Designing a minibinder against a clostridial YokE-like PH domain

The target is a YokE-like PH domain-containing protein from Clostridia, and the sequence used here may be just one domain of it.

Target sequence: MDFAMSVLKEDENILASLKCNLKSFIDFTIVDENGVLLVTDTRVLFCKYIGRNLSVVHNFDYKLITSFNLKEDDDKNKYIIFKYNGDRVKITNIQSGDILKVCEVISNKQRVL

The site lies on the target's beta strands, where lysines and an arginine sit among aromatic and aliphatic side chains. The binder has 69 residues and faces the site with two helices.

Starting design: SMAEIRSLIEQIIDNQKLTARSEQRMAEAQAKGPEAQEEQQELSDENDEIGNKIEDLAEALQKAVKAAN

Predicted complex (target, then binder):
Amino acid sequence: MDFAMSVLKEDENILASLKCNLKSFIDFTIVDENGVLLVTDTRVLFCKYIGRNLSVVHNFDYKLITSFNLKEDDDKNKYIIFKYNGDRVKITNIQSGDILKVCEVISNKQRVL
Amino acid sequence: SMAEIRSLIEQIIDNQKLTARSEQRMAEAQAKGPEAQEEQQELSDENDEIGNKIEDLAEALQKAVKAAN
């Protein structure tokens, strides 16, 4: 996985991933990006497909993710909703990956002990 | 049409105000502690539903703007 080695920090490990879309709503505009969500031991990255290549377009700090929920739409498709710095982010069109593991890691990283 | 565009924008703004109120009520419910957990879950679901409606309105707005061009 040559892309991951180029963007991850030295001791950073991928704990889970999803091939999906990231949908966000900013300034009355919907942005819908197809790519890969990478959940690491230090952060969450979203990497957009540009042709055959991936480019990191979102870097989410676990401490700034709030209101994280796993939901189903009317067609029984699972999706994820959260807010980042107050902005709504939606993970949809989940084509592959371990959804439950992603949710587990994010929930565990957000706990303050 | 411009009337449709204006109506959709007003609906989005109205729902953004509902989101702000739902978030304020959530902060108040969280201050009550775990005994208000059922209220917190209801507010979380309400906020998610309002957000989904804003998305639907934004998609309709984008279509209305494109049709006006």
């Amino acid at each position: 996985m040559d892309f991951a080695m180029s963007v991850l920090k030295e001791d950073e490990n991928i704990l889970a991933s999803l091939k999906c879309n990231l949908k966000s709503f900013i300034d009355f505009t919907i942005v819908d990006e197809n790519g890969v969500l990478l959940v690491t031991d230090t952060r969450v990255l979203f990497c957009k497909y540009i042709g055959r290549n991936l480019s990191v377009v979102h870097n989410f700090d676990y401490k700034l993710i709030t209101s994280f929920n796993l939901k189903e739409d009317d067609d029984k498709n699972k999706y994820i909703i959260f807010k980042y710095n107050g902005d709504r982010v939606k993970i949809t069109n989940i084509q592959s990956g371990d959804i439950l593991k992603v949710c587990e890691v994010i929930s565990n990283k957000q706990r303050v002990l | 049409s411009m009337a449709e565009i204006r109506s959709l924008i007003e609906q989005i703004i109205d729902n953004q105000k509902l989101t702000a109120r739902s978030e304020q009520r959530m902060a108040e419910a969280q201050a009550k502690g775990p005994e208000a957990q059922e209220e917190q879950q209801e507010l979380s679901d309400e906020n998610d539903e309002i957000g989904n409606k804003i998305e639907d309105l934004a998609e309709a707005l984008q279509k209305a703007v494109k049709a006006a061009n």

All structures and effects on binding described here are computed estimates, and none has been measured. Each trial changes the current lead, at first the starting design, and is compared with it.

Trial 1. For I9W, S44K and N52Q together, our model estimates diminished binding. In the lead, binder I9 on helix 1 rests against target F28. On helix 2, S44 hydrogen-bonds to target N69, and N52 to target Y79, R88 and K90. The variant cannot be placed reliably, so its contacts are unknown. All three side chains grow and may no longer fit, but none can be singled out.

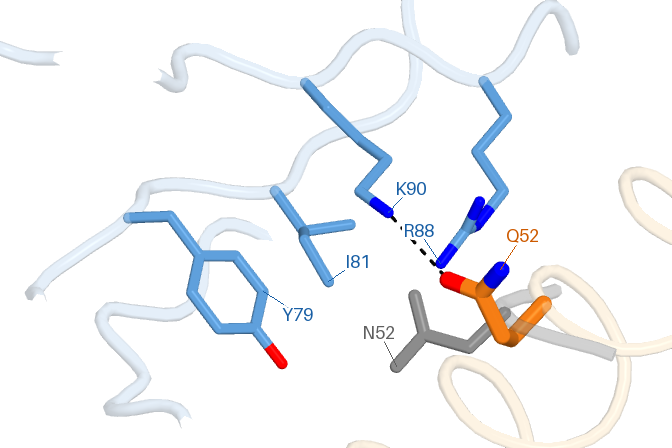
N52Q beside target Y79, I81, R88 and K90, with the old side chain gray, the new one orange and the target's residues blue. Dashes in these pictures mark polar contacts in a single prediction; the text follows the consensus of the predictions, so the two can differ.

Trial 2. Once N47Y is introduced, the design is predicted to become a weaker binder. Binder N47, on helix 2, hydrogen-bonds to target K83, and with tyrosine there no dependable binding arrangement emerges. A bulky ring may be a poor substitute for a small amide beside this lysine.

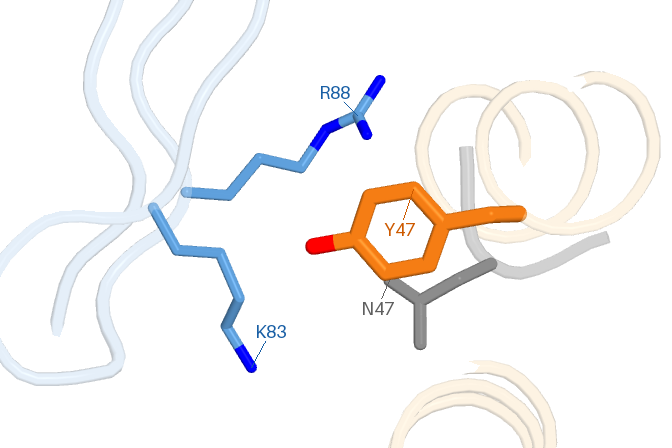
N47Y with target K83 and R88.

Trial 3. Once I9Y, Q16F and D45Y are made, the binder is expected to grip the target more loosely than the current lead does. Binder I9 touches target F28, Q16 only grazes target F25 and F28, and D45 forms a salt bridge with target K71. Aromatic rings could in principle stack with those phenylalanines, yet the variant finds no convincing position. Crowding along helix 1 and the loss of the acid are both possible causes.

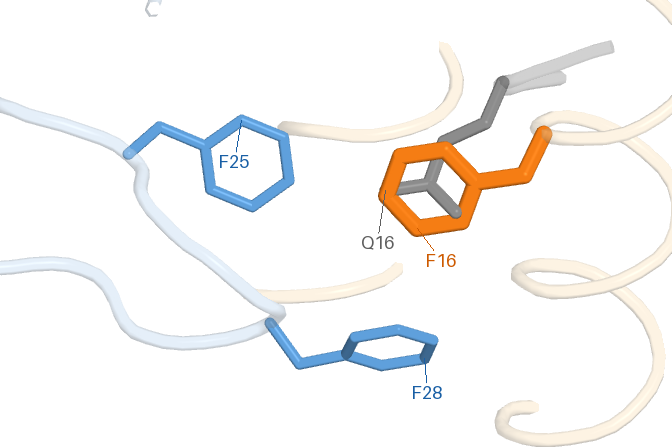
Q16F near target F25 and F28.

Trial 4. Q62F may render the binder less potent than the current lead, according to the prediction. Binder Q62, late in helix 2, just brushes target T29 and I30. Phenylalanine looks like a reasonable partner for an isoleucine, but the modelled complex becomes uncertain. So light an original contact does little to explain this.

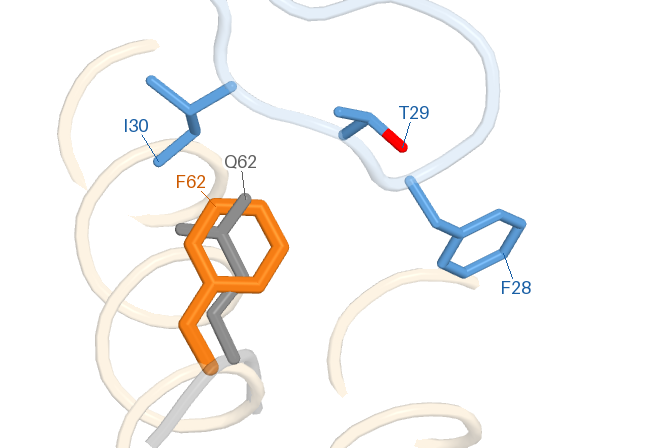
Q62F near target F28, T29 and I30, with the variant laid onto the earlier design's pose.

Trial 5. With I13L, E55K and E59K, predicted binding moves downward. Binder I13 lies against target F28. E55 forms salt bridges with target R88 and K90, while E59 pairs with target K23 and touches I30. The variant has no trustworthy placement. Two charge reversals facing basic residues make repulsion the likely cause, although the conservative I13L is not tested separately.

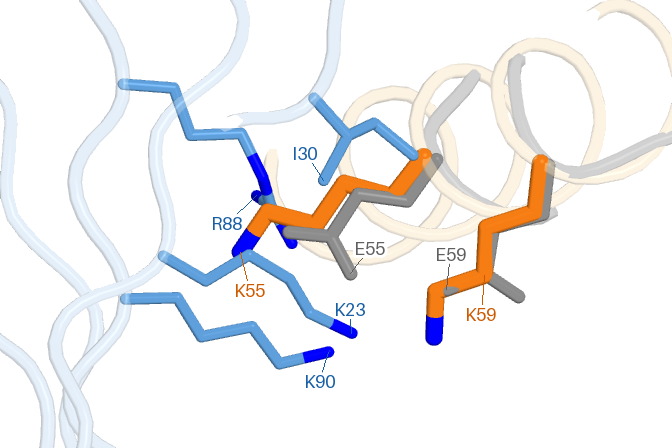
E55K and E59K with target K23, I30, R88 and K90, the variant laid onto the earlier design's pose.

Trial 6. For I13V, E23D and Q62M, our model estimates essentially unchanged binding. Binder V13 still touches target F28, and D23 keeps the salt bridge to target K83, while M62 stays clear of the target. Elsewhere, binder I12 gains contact with target F25, and D48 trades its hydrogen bond to target N69 for bonds to Y79 and R88. Binder E59 loses its salt bridge to K23. Gains and losses appear to cancel, and the starting design remains the lead.

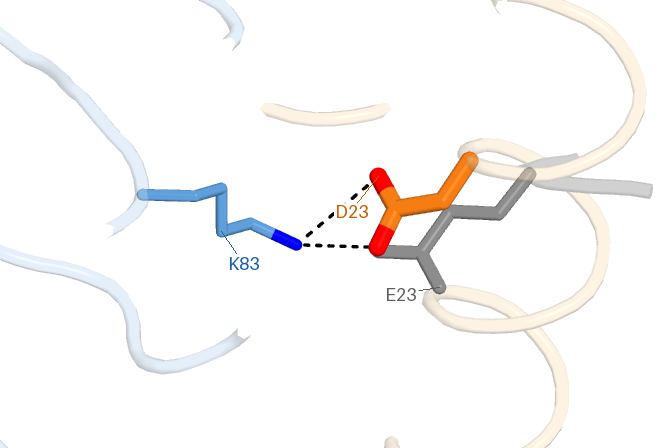
E23D with target K83.

Trial 7. Once N52W is introduced, the design is predicted to bind more weakly. Tryptophan replaces the amide that hydrogen-bonds to target Y79, R88 and K90, and the variant does not settle into a credible complex. In this design, the large ring apparently fails to make up for those polar contacts.

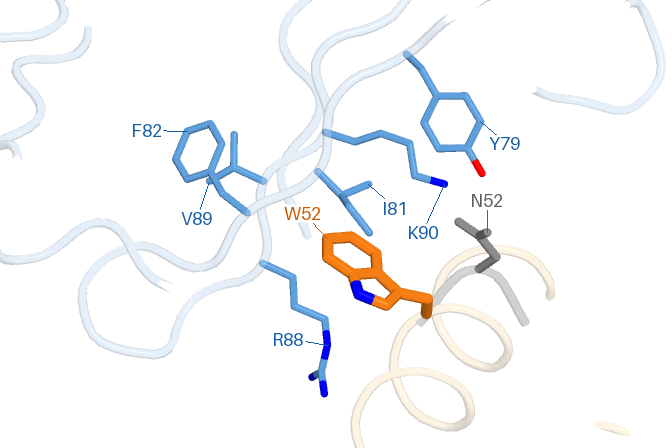
N52W with target Y79, I81, F82, R88, V89 and K90.

Trial 8. Once Q16T, D48E and E59D are made, the binder is expected to hold the target more loosely than the current lead does. Binder D48 hydrogen-bonds to target N69, forms a salt bridge with K71 and touches I81. E59 pairs with target K23, and Q16 is peripheral. Both acids keep their charge but change their reach, which may upset these pairings. With no reliable structure for the variant, that remains a guess.

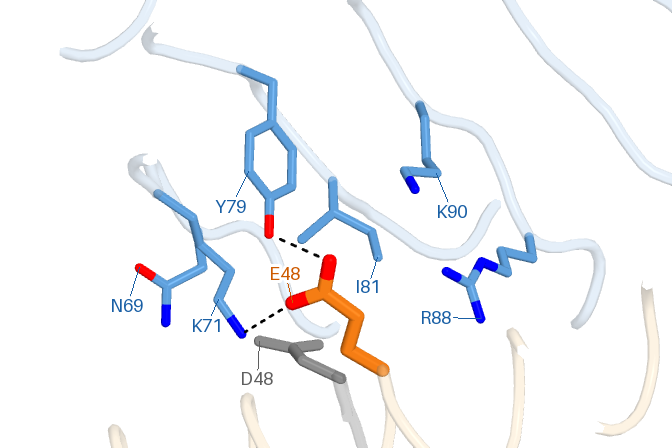
D48E with target N69, K71, Y79, I81, R88 and K90.

Trial 9. E55F may render the binder far more potent than the current lead, by the model's estimate. Binder E55 gives up its salt bridges to target R88 and K90, and the phenylalanine nestles among target K23, S24, F25, I30, R88, V89 and K90. Lysine and arginine have long hydrocarbon stems, so together with the nonpolar residues they can line a hollow for a ring. Filling it seems worth more than pairing with their charged tips. Binder I12 also gains contact with target F25, and T19 and N47 form hydrogen bonds with target R88 as N52 loses its own. E55F is carried forward.

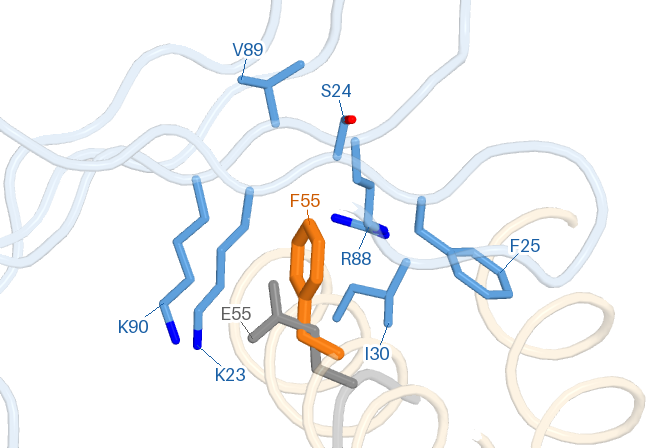
E55F with target K23, S24, F25, I30, R88, V89 and K90.

Trial 10. With S1N, N52W and K63N, predicted binding moves upward. Binder N52 had been bonded to target Y79 and K90, whereas W52 lies against target I81, F82, R88, V89 and K90. Positions 1 and 63 make no lasting contact before or after. The binder repositions: its I12 and I13 leave the target's phenylalanines, while D48 gains salt bridges to target K83 and R88 and a backbone hydrogen bond with R88. Tryptophan is the likeliest contributor, though it is not isolated. The contrast with trial 7 suggests that it needs F55 anchoring the helix one turn away. All three changes enter the lead.

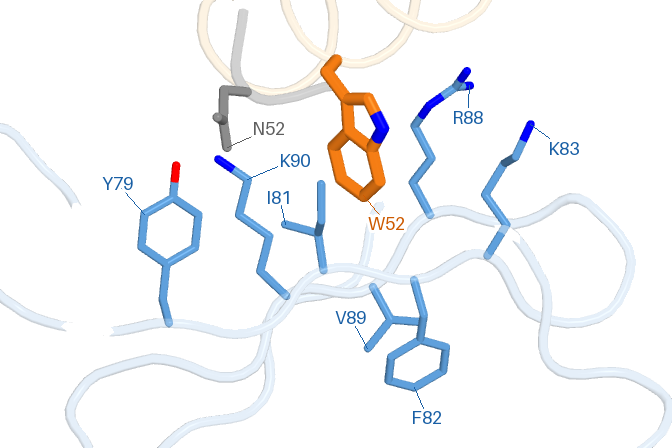
N52W with target Y79, I81, F82, K83, R88, V89 and K90.

Trial 11. For Q62F, our model estimates greatly diminished binding. In the current lead, binder Q62 touches target I30 and hydrogen-bonds to its backbone. F62 keeps no persistent contact. Phenylalanine cannot make that hydrogen bond and gains nothing in exchange here, which probably accounts for the drop.

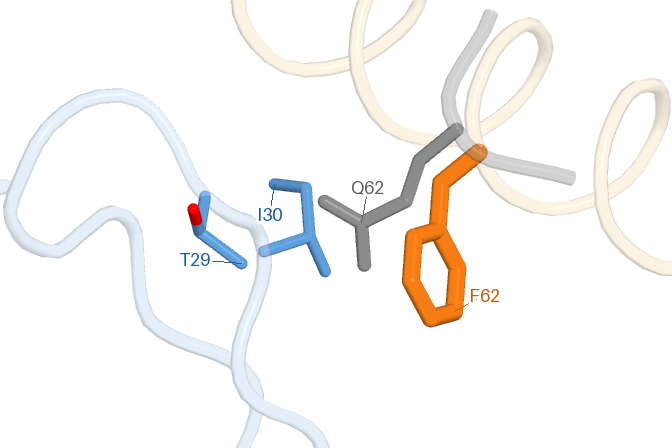
Q62F with target T29 and I30.

Trial 12. Once T19L, E23Q and Q62F are introduced, the design is predicted to become a much weaker binder. Binder positions 19 and 23, on helix 1, have no stable contact in either version. This time F62 does reach target T29 and I30, but the backbone hydrogen bond is again absent. Touching these residues is apparently not enough to compensate.

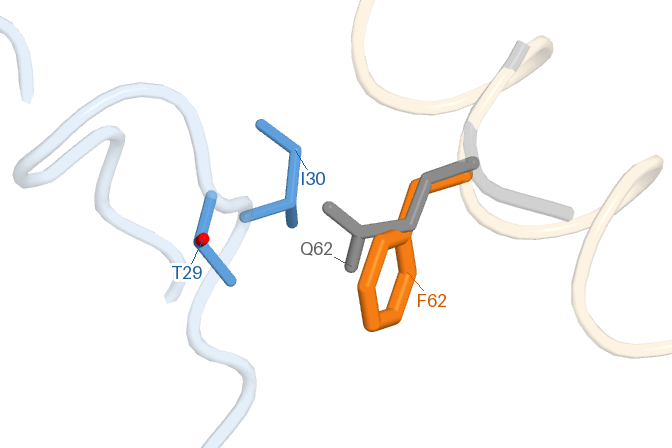
Q62F beside target T29 and I30.

Trial 13. Once P34E, E59V and Q62F are made, the binder is expected to grip far more loosely than the current lead does. Binder E59 had touched target K23 and I30 and formed a salt bridge with K23. V59 meets target K23 and D32 without a charge pair, and F62 touches I30 without a hydrogen bond. Binder N63 gains a hydrogen bond to target D32, while F55 loses contact with I30. Position 34, in the binder's loop, stays off the target. The lost polar bonds may matter, but so may removing a proline that could shape the turn between the helices.

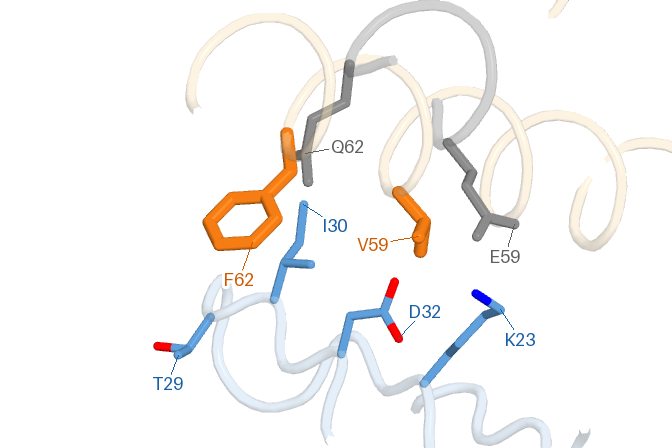
E59V and Q62F with target K23, T29, I30 and D32.

Trial 14. E59V may render the binder less potent than the current lead, the prediction indicates. Binder V59 retains contact with target K23 and I30 but cannot form the salt bridge to K23. Since nothing else is changed and no new contact appears, the charge pair seems useful in this lead.

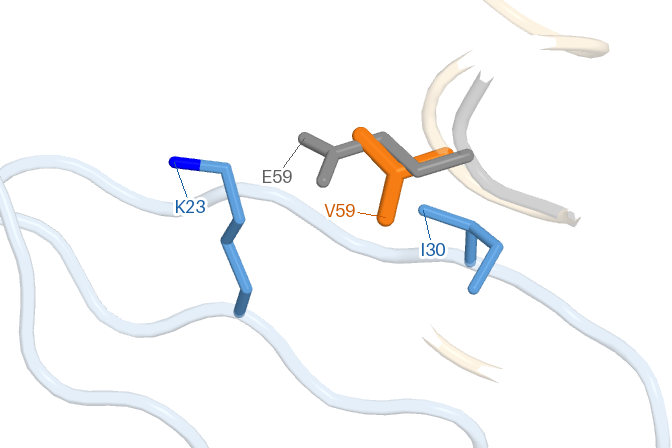
E59V with target K23 and I30.

Trial 15. With N47Q, D48E and W52D, predicted binding moves sharply downward. Binder N47 only skims target R88, but D48 pairs with target K83 and R88, and W52 covers the patch around I81, F82 and V89. The variant cannot be positioned with any certainty. Aspartate complements the nearby positive charges yet offers little nonpolar surface, so losing the ring is a plausible cause. The longer acid at 48 may contribute.

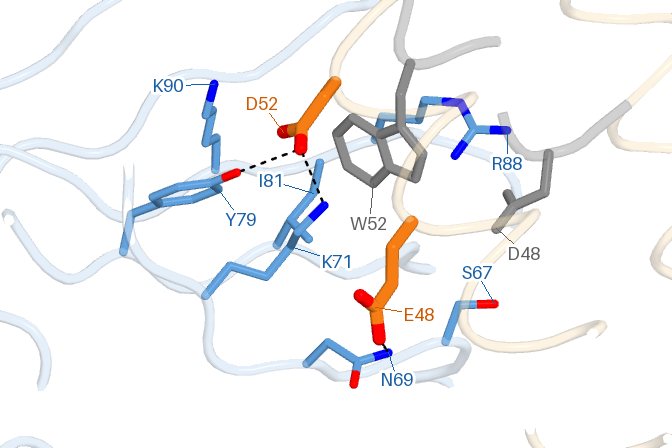
W52D and D48E with target S67, N69, K71, Y79, I81, R88 and K90.

Trial 16. For W52N, A58M and E59D, our model estimates greatly diminished binding. Binder M58 touches target F25 and I30 as alanine did, and D59 keeps the salt bridge to K23 but loses the contact with I30. N52 returns to hydrogen bonding with target Y79 and K90, and the binder moves. Its D48 lets go of target K83 and R88, while early contacts reappear: binder E23 and N47 with K83, and D45 with K71. This supports the inference that W52 holds the more favorable arrangement, though the other changes may share the blame.

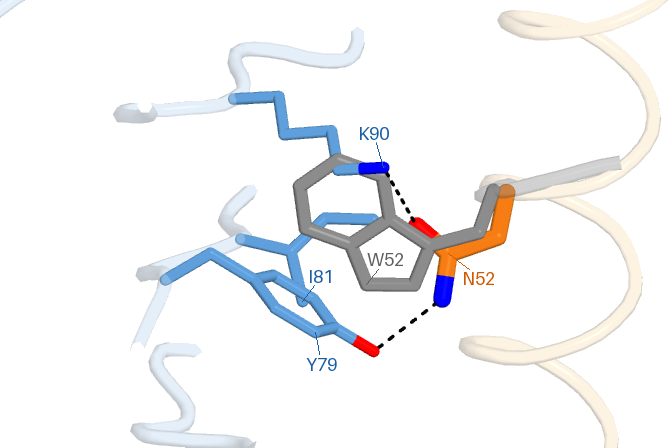
W52N with target Y79, I81 and K90, the old binder laid onto the new pose.

Trial 17. Once Q37K, E59V and Q62F are introduced, the design is predicted to become a tighter binder. Binder V59 gives up the salt bridge and sits against target K23 and D32, while F62 touches I30 without the backbone hydrogen bond. Binder N63 bonds to target D32, and F55 loses contact with I30. Position 37, early in helix 2, does not engage the target. These are the contact changes of trial 13, which differs only in having P34E instead of Q37K, so the contacts do not explain the opposite outcome. An indirect effect near the binder's turn is possible. All three changes are kept.

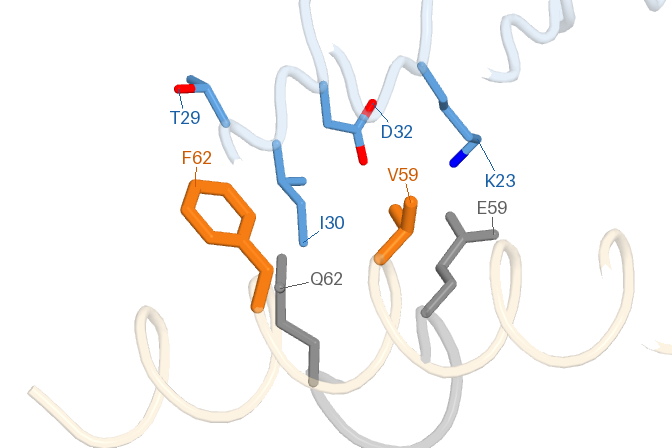
E59V and Q62F beside target K23, T29, I30 and D32.

The design from trial 17 is the best overall, with far better predicted binding than the start and a confidently modelled interface. It carries S1N, Q37K, N52W, E55F, E59V, Q62F and K63N.

Final design: NMAEIRSLIEQIIDNQKLTARSEQRMAEAQAKGPEAKEEQQELSDENDEIGWKIFDLAVALFNAVKAAN

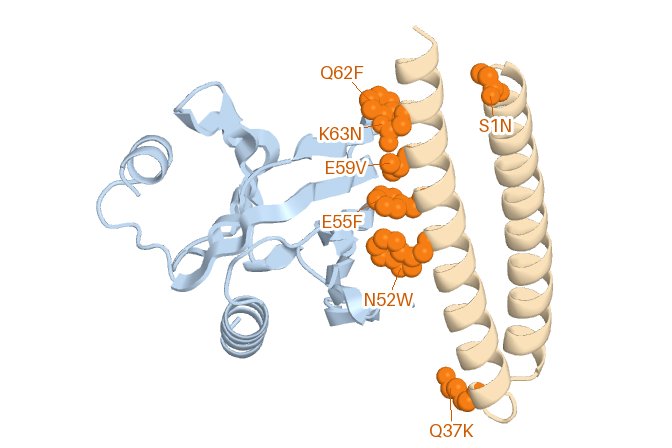
The whole final complex, with the target pale blue, the binder pale orange and the side chains that differ from the start as orange spheres.

The predictions favor an interface carried by binder helix 2, with aromatic rings at its center. The clearest preference is for phenylalanine at 55, set among target K23, S24, F25, R88 and K90. Tryptophan at 52 covers target I81, F82 and V89 and lies along R88 and K90, but is favored only in designs that already have F55. Acids flank the rings: binder D48 pairs with target K83 and R88, and D56 with K90. Alanine at 58 suffices against target F25.

Farther along the helix, the predictions depend on context. Binder V59 and F62 meet target K23, D32 and I30, with N63 bonding to D32, but the pair is favored only alongside Q37K. Otherwise, glutamate at 59 and glutamine at 62 are the safer choices. The predictions argue against making either E59V or Q62F alone, or putting tyrosine at 47 in the starting design. Less directly, since these changes come in groups, they discourage lysines at 55 and 59, a longer acid at 48, extra aromatic bulk on helix 1, and replacing an established W52 with a small polar residue.